# Mutations in a minibinder against YuzD

The target was the disulfide oxidoreductase YuzD.

Target sequence: MNKENVTITVYGADQRCASCVNAPGSKETYEWLQAAIGRKYGNEEITYRYIDIFTAEEDEYTEKIMEDELFYPLVLVEGEIAGEGDPRLKSVYQHLEKHGLSAQEG

Starting binder sequence: HPLTEREREMVERFKRRILEQIAASLKRQGDELSERSVERLTAFVQETLIRAIRERPGESEPAIFQVARQAGMQFAFPLLREDEAEEAARAAAR

Predicted complex (target, then binder):
């Protein structure tokens, strides 16, 4: 594992029922986060992961989402929850900077 | 079309659970909705549950729950932003 890279993990689901009220899907949220974060911090120090809660191997977070303890899309920075449901950029940015990233533009 | 008694009971049960779960999620994130915003969220979740029932005949109860739960959570954040703007305006006016 590269010590310099910060990993952002998004747990999500894009089943047809989840999209039937015309809400943005988890994958759309993931892509939007990548674009926003990339503009502010670049991508050289960041690793992005998307985990589909229905197809991935079970873990602590997929279980909590399936048991309605957490909301998806769930955003982790290194393993700390930075957002759930509709992750806020301010919170994600705070977690990234806590882990050593600096915004590219002043 | 009016809801059956069973459907109406499901809407009330799901609405309560969804609102509790959203409140818990916001609290974990350090946030809380105003009373007015809770009322608006309640109405939105109820309307969304009813629409899902009407637009998806034969859909399972868990699927209807998840649709309304996720939509309610997404609606909660604009309400939270409005609450924050009102608090900021009050603080600035002091």
């Amino acid at each position: 594992m590269n010590k310099e890279n910060v990993t952002i993990t998004v747990y999500g689901a894009d089943q047809r029922c989840a999209s039937c009220v015309n809400a943005p899907g988890s994958k759309e949220t993931y892509e939007w986060l990548q674009a926003a974060i990339g503009r502010k911090y670049g991508n050289e120090e960041i690793t992005y992961r998307y985990i589909d809660i229905f197809t991935a191997e079970e873990d602590e977070y997929t279980e909590k989402i399936m048991e309605d303890e957490l909301f998806y899309p769930l955003v982790l920075v290194e393993g700390e929850i930075a957002g759930e449901g509709d992750p806020r950029l301010k919170s994600v940015y705070q977690h990234l900077e806590k882990h050593g990233l600096s915004a590219q533009e002043g | 079309h009016p809801l059956t008694e069973r459907e109406r009971e499901m809407v009330e049960r799901f609405k309560r659970r969804i609102l509790e779960q959203i409140a818990a999620s916001l609290k974990r994130q350090g946030d809380e909705l105003s009373e007015r915003s809770v009322e608006r969220l309640t109405a939105f979740v109820q309307e969304t549950l009813i629409r899902a029932i009407r637009e998806r005949p034969g859909e399972s109860e868990p699927a209807i729950f998840q649709v309304a739960r996720q939509a309610g959570m997404q609606f909660a954040f604009p309400l939270l932003r409005e609450d924050e703007a009102e608090e900021a305006a009050r603080a600035a006016a002091r």

All structures and binding outcomes described here were predicted by computation, and none was measured in an experiment.

## Trial 1: R69K

With R69K in helix 3, the binder was predicted to bind worse than the starting sequence, which remained the working design. Arg69 had hydrogen-bonded to the backbone of target Asp68 and Leu70 while resting against Asp68 and Phe71. The lysine variant could not be placed reliably on the target. Since lysine kept the positive charge, the loss suggested a need for arginine's reach or its branched hydrogen-bonding group.

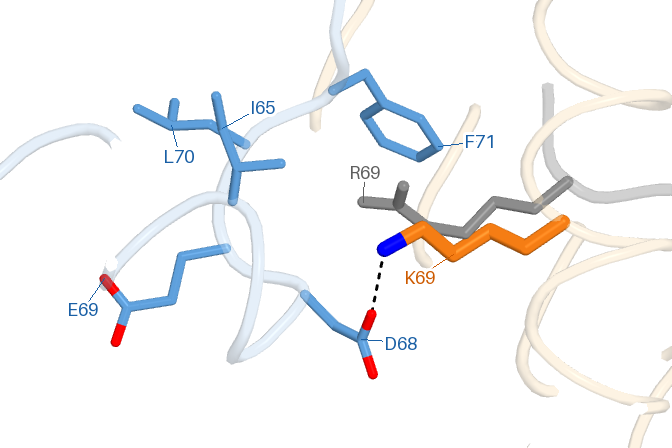
R69K near target Asp68, Leu70 and Phe71, with the old side chain in gray, the new one in orange and target residues in blue. Throughout, dashed lines are the polar contacts of just the one model drawn; only those that persist from model to model count as bonds in the text.

## Trial 2: I22V/A71M

Pairing I22V in helix 1 with A71M in helix 3 left predicted binding about the same, and neither was kept. Valine, although smaller than isoleucine, still lay against target Phe71. Methionine only grazed target Val21, as alanine had, so its added length apparently found little to grip.

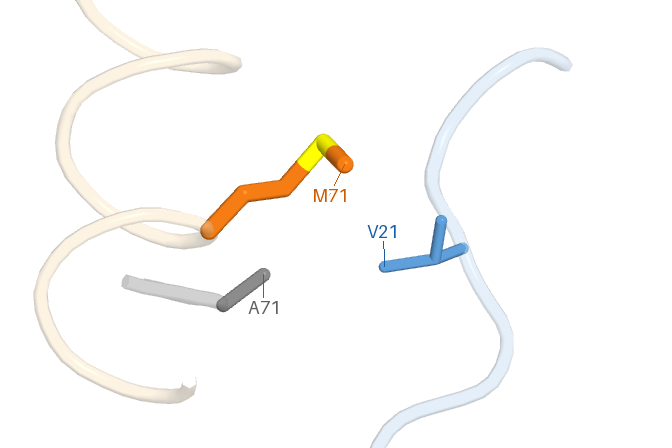
The binder's A71M mutation beside target Val21.

## Trial 3: F65R

The helix 3 mutation F65R performed on a par with the working design in silico and was set aside. Phe65 had scarcely reached target Asp68, whereas arginine formed a salt bridge with it. Binder Arg17 also gained a salt bridge to Asp68, but binder Gln66 lost its hydrogen bond there. The gains and the loss around this carboxylate may have offset each other.

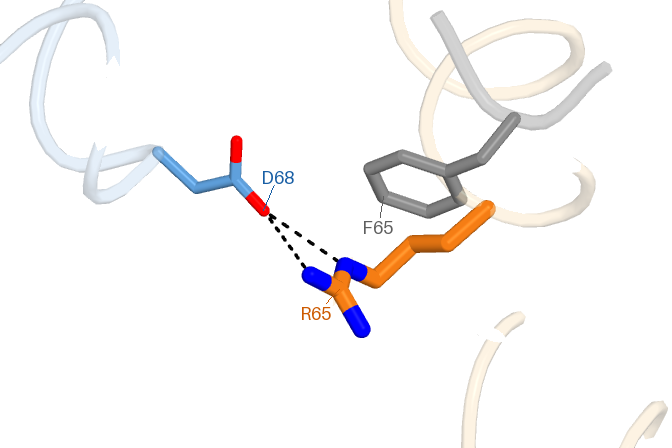
F65R shown with target Asp68.

## Trial 4: R69Y

R69Y, in helix 3, underperformed by a wide margin in silico and was rejected. No dependable model of the complex emerged. Tyrosine's rigid, neutral ring probably could not reproduce the hydrogen bonds that arginine had donated to the target backbone at Asp68 and Leu70.

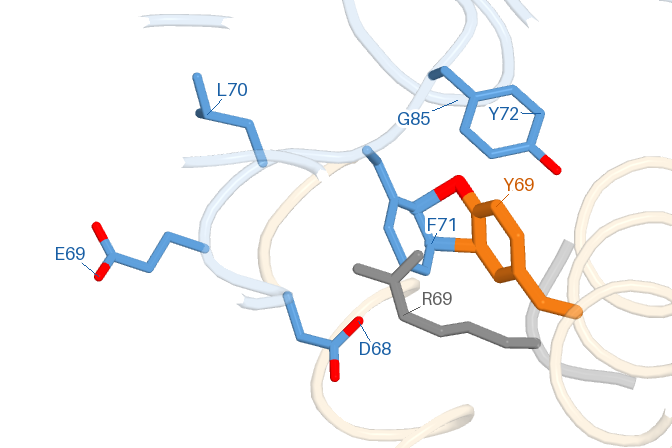
R69Y alongside target residues Asp68 through Tyr72 and Gly85.

## Trial 5: E84N

Predicted binding was essentially unchanged by E84N in helix 3, so the binder kept Glu84. The glutamate had formed a salt bridge with target Arg88, while the shorter, neutral asparagine made no lasting target contact. Binder Gln29 picked up a hydrogen bond to Arg88, which may have compensated. Alternatively, the salt bridge may have contributed little, as is common for charge pairs exposed to water.

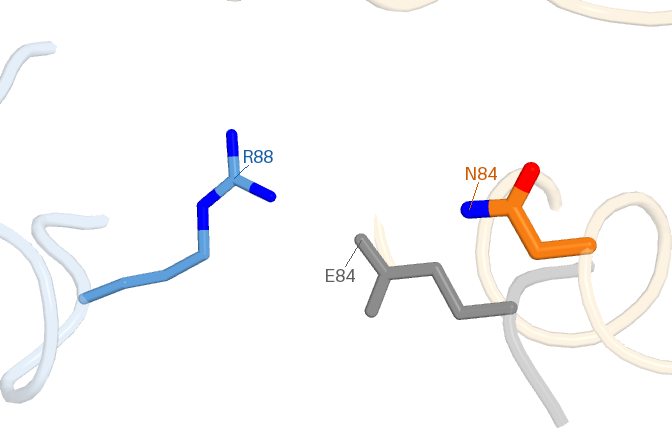
The binder's E84N mutation and target Arg88.

## Trial 6: R28E/F77Y

The combination of R28E in helix 1 and F77Y in helix 3 was predicted to bind far worse and was dropped. Arg28 had formed a salt bridge with target Glu84 and a hydrogen bond to the backbone of target Glu69, while Phe77 had leaned on target Asp86. The variant's placement was uncertain. Reversing a charge next to a target glutamate was a plausible cause, but neither mutation was tested alone.

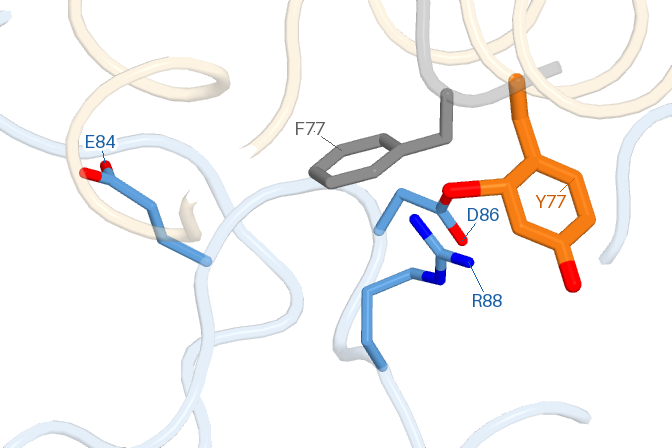
F77Y near target Glu84, Asp86 and Arg88.

## Trial 7: Q70F

Q70F, in helix 3, greatly outperformed the starting sequence in silico and became the working design. Gln70 had packed against target Tyr72, and phenylalanine kept that contact while also reaching target Cys20. In helix 1, Arg28 and Gln29 gained packing against target Leu70 and Gly83, respectively. An aromatic ring probably suited the largely nonpolar cysteine and tyrosine surface more than a polar amide did, and may have helped seat helix 1 as well.

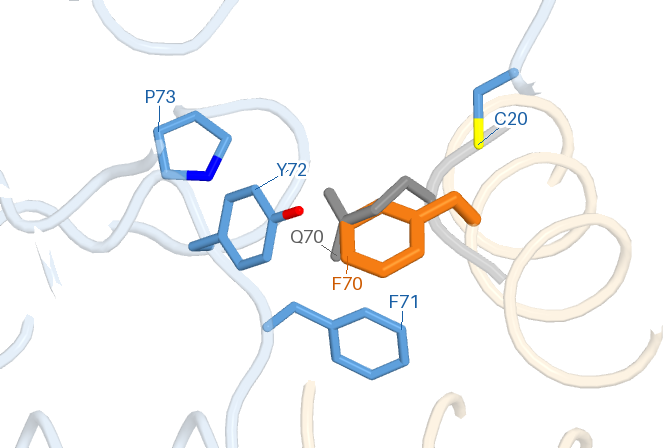
Q70F among target Cys20, Phe71, Tyr72 and Pro73.

## Trial 8: R69V

Introduced into helix 3 of the new working design, R69V was predicted to bind far worse and was discarded. In this background, Arg69 had made a salt bridge with target Asp68 in addition to its backbone hydrogen bonds and packing. The variant yielded no trustworthy bound arrangement, presumably because short, nonpolar valine could supply none of those polar interactions.

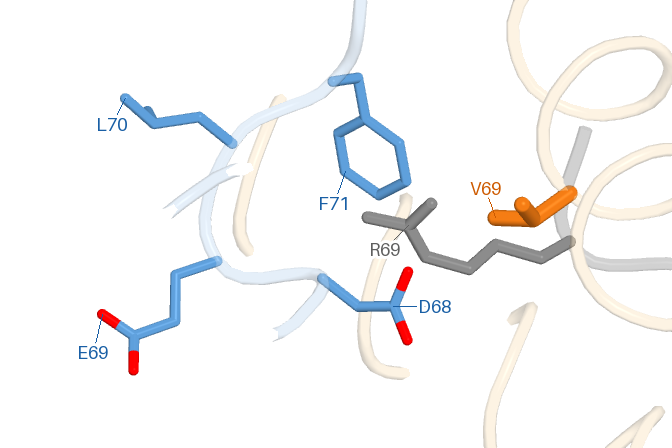
R69V facing the target loop from Asp68 to Phe71.

## Trial 9: S25R/F70I

Together, S25R in helix 1 and F70I in helix 3 underperformed severely in silico, and neither was retained. Ser25 had fitted against target Phe71 and Glu84, hydrogen-bonding to the latter, and Phe70 had covered target Cys20 and Tyr72. The new complex was too uncertain to interpret. Arginine may have crowded the serine's site, or isoleucine may have lacked the ring's broad surface, but the effects could not be separated.

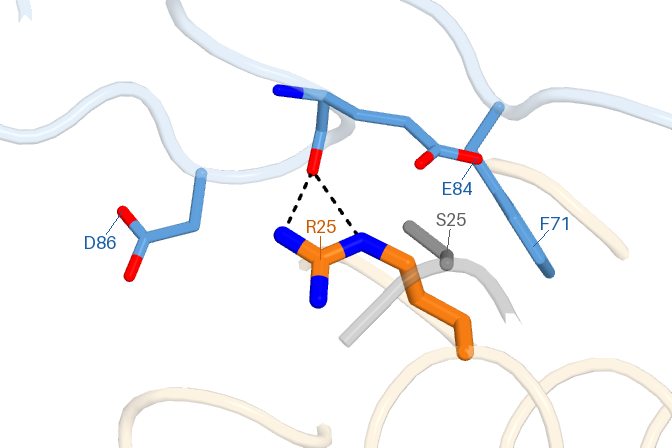
S25R with target Phe71, Glu84 and Asp86.

## Trial 10: F77V

F77V in helix 3 made no appreciable difference to predicted binding, and the working design stood. Phe77 had lain against target Asp86 and Arg88, whereas valine reached only Asp86. Neither the aromatic ring nor its contact with Arg88 therefore seemed essential.

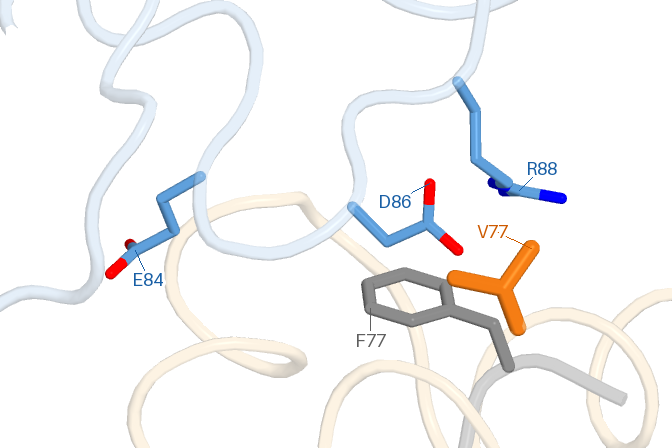
F77V beside target Glu84, Asp86 and Arg88.

## Trial 11: S25Y

A binder carrying S25Y in helix 1 was predicted to bind far worse, so Ser25 stayed. Serine's packing against target Phe71 and hydrogen bond to target Glu84 gave way to a complex with no well-defined geometry. The site probably had too little room for a large side chain, a reading also consistent with the earlier variant containing S25R.

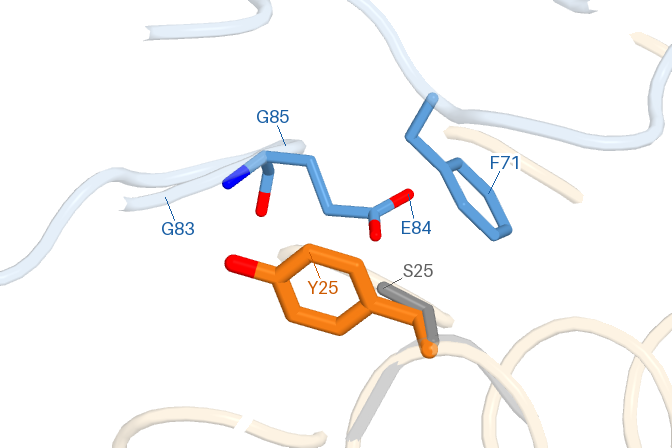
The S25Y variant laid onto the working design's pose, with target Phe71, Gly83, Glu84 and Gly85.

## Trial 12: F77I

In silico, the helix 3 mutation F77I roughly matched the working design and was not adopted. Isoleucine preserved phenylalanine's contacts with target Asp86 and Arg88, and binder Phe70 gained packing against target Phe71. Taken with F77V, this suggested that position 77 accepted hydrophobic side chains of several sizes.

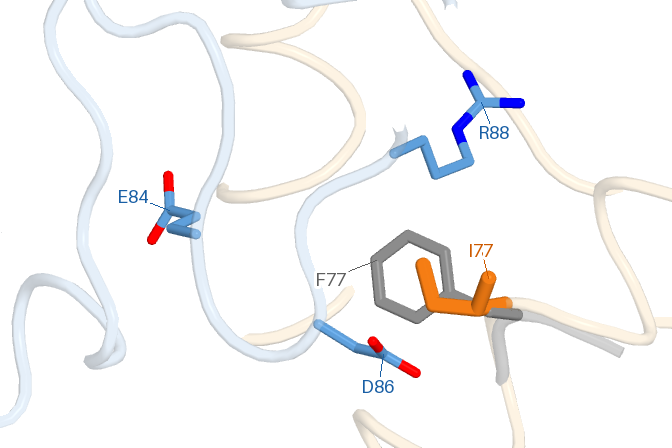
F77I next to target Glu84, Asp86 and Arg88.

## Trial 13: R69L/F70V

The adjacent helix 3 mutations R69L/F70V strongly underperformed in silico and were abandoned. They removed both the arginine that had bonded to target Asp68 and Leu70 and the ring that had met target Cys20 and Tyr72. No credible binding mode was found for the variant. The other substitutions at position 69 suggested that losing arginine could have been enough, leaving the share of F70V unknown.

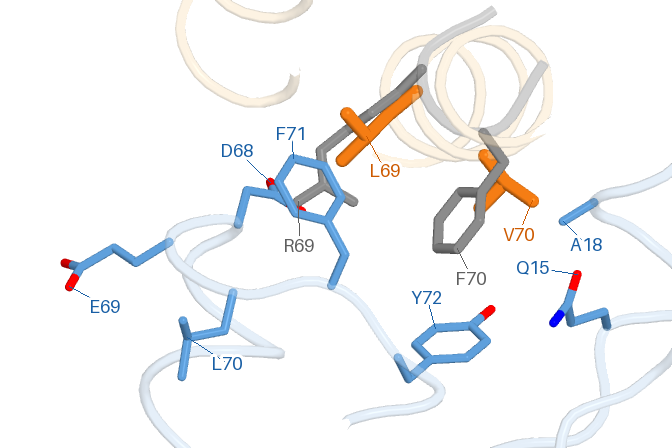
R69L/F70V with target Gln15, Ala18 and Asp68 through Tyr72.

## Trial 14: R69I

With R69I in helix 3, the design was predicted to bind far worse, and Arg69 was retained. Isoleucine still touched target Phe71 but lost arginine's backbone hydrogen bonds and its salt bridge to target Asp68. Binder Gln21 and Ile22 also came away from Phe71, and binder Gln66 lost its hydrogen bond to Asp68. Although Phe70 gained contact with target Ala23, binder Arg81 now lay near the like-charged target Arg88. Arg69 thus appeared to hold much of the surrounding interface in position.

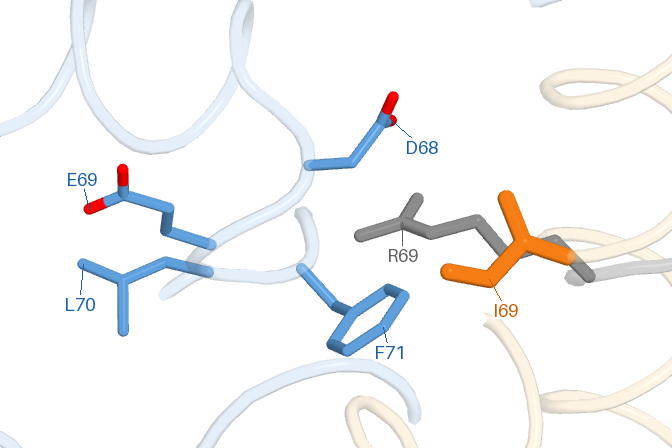
R69I beside target Asp68, Glu69, Leu70 and Phe71.

## Trial 15: D31L/P62R

Combining D31L, in the loop after helix 1, with P62R in helix 3 gave a variant predicted to bind better, and both entered the working design. Leucine replaced aspartate's salt bridge to target Arg88 with packing against the same residue. Pro62 had made no persistent target contact, but arginine formed a salt bridge with target Asp68 and a hydrogen bond to the backbone of target Met66. Either the nonpolar packing or the added charge beside an acidic loop could have helped, and neither was tried separately.

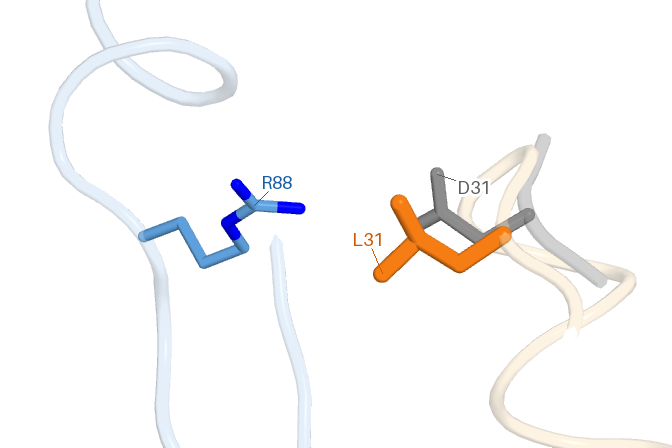
D31L shown with target Arg88.

## Trial 16: E59P/F77Q

E59P in a binder loop, joined with F77Q in helix 3, underperformed in silico and was not carried forward. Glu59 had only brushed target Ser19, and proline made no stable contact. Gln77 kept phenylalanine's packing against target Asp86 but not Arg88. Elsewhere, binder Gln21 and Gln29 lost packing against target Asp68 and Glu84, respectively, and Arg62 lost its hydrogen bond to target Met66. Because F77V had shed the Arg88 contact without evident cost, a stiffened loop or greater polarity at position 77 seemed likelier explanations.

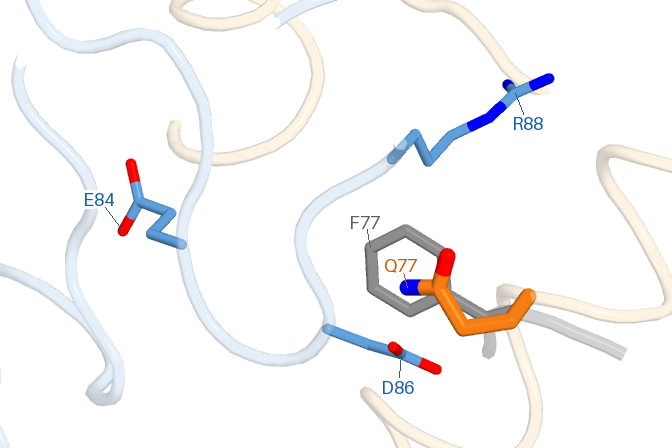
F77Q near target Glu84, Asp86 and Arg88.

## Trial 17: V67D

V67D in helix 3 outperformed the working design in silico and was kept. Val67 had made only glancing contact with target Ser19. Aspartate packed against that serine and hydrogen-bonded to its side chain and to the backbone of target Ala18 and Ser19. Binder Phe70 and Ala71 gained packing against target Phe71 and Ser19, respectively, while Gln21 lost its packing against target Asp68. The carboxylate probably suited this loop because it could accept hydrogen bonds from backbone amides and a hydroxyl, which valine could not.

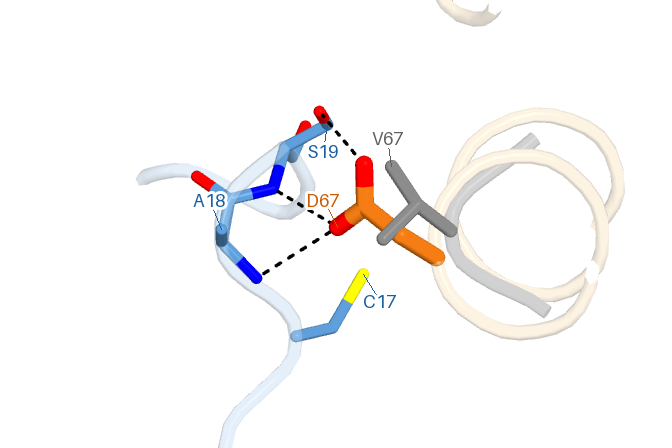
V67D beside target Cys17, Ala18 and Ser19.

## The design carrying D31L/P62R/V67D/Q70F

The best design overall carried D31L/P62R/V67D/Q70F. It was predicted to bind far better than the starting sequence, and its interface was modelled with confidence.

Final binder sequence: HPLTEREREMVERFKRRILEQIAASLKRQGLELSERSVERLTAFVQETLIRAIRERPGESERAIFQDARFAGMQFAFPLLREDEAEEAARAAAR

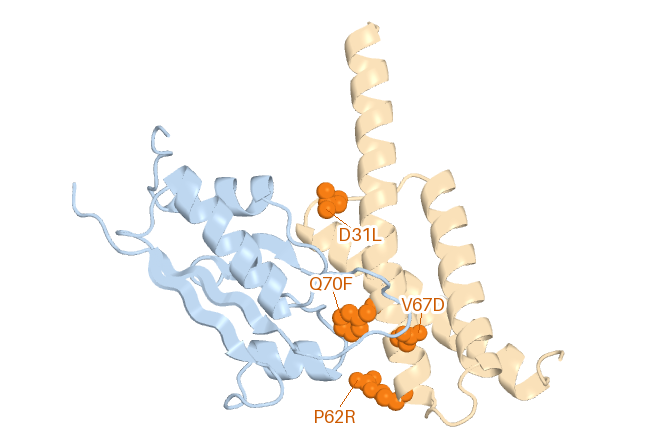
The whole final complex, with the target in pale blue, the binder in pale orange and side chains that differ from the start as orange spheres.

## What the predictions favored against YuzD

The predictions favored a binder anchored on the target loop from Asp68 to Tyr72. The clearest requirement was arginine at binder position 69, hydrogen-bonding to that loop's backbone. Beside it, phenylalanine was preferred to glutamine at position 70, and in the final model it met target Cys17, Phe71 and Tyr72. Binder Gln21, Ile22 and Met73 also surrounded target Phe71, as did Ser25, where a small polar side chain appeared to fit. Arg28 supplied a positive partner for target Glu84.

Around this core, the predictions favored aspartate at binder position 67, facing target Ala18 and Ser19, and Leu31 with Arg62 as a pair. Position 77 tolerated phenylalanine, isoleucine or valine, and the mutations tried at binder positions 22, 65, 71 and 84 mattered little.

The changes to avoid were replacing Arg69, even with lysine, and adding bulk at position 25. A negative charge at 28, smaller aliphatic residues at 70, proline at 59 and polar groups at 77 also warranted caution, although each was disfavored only in combination with another mutation.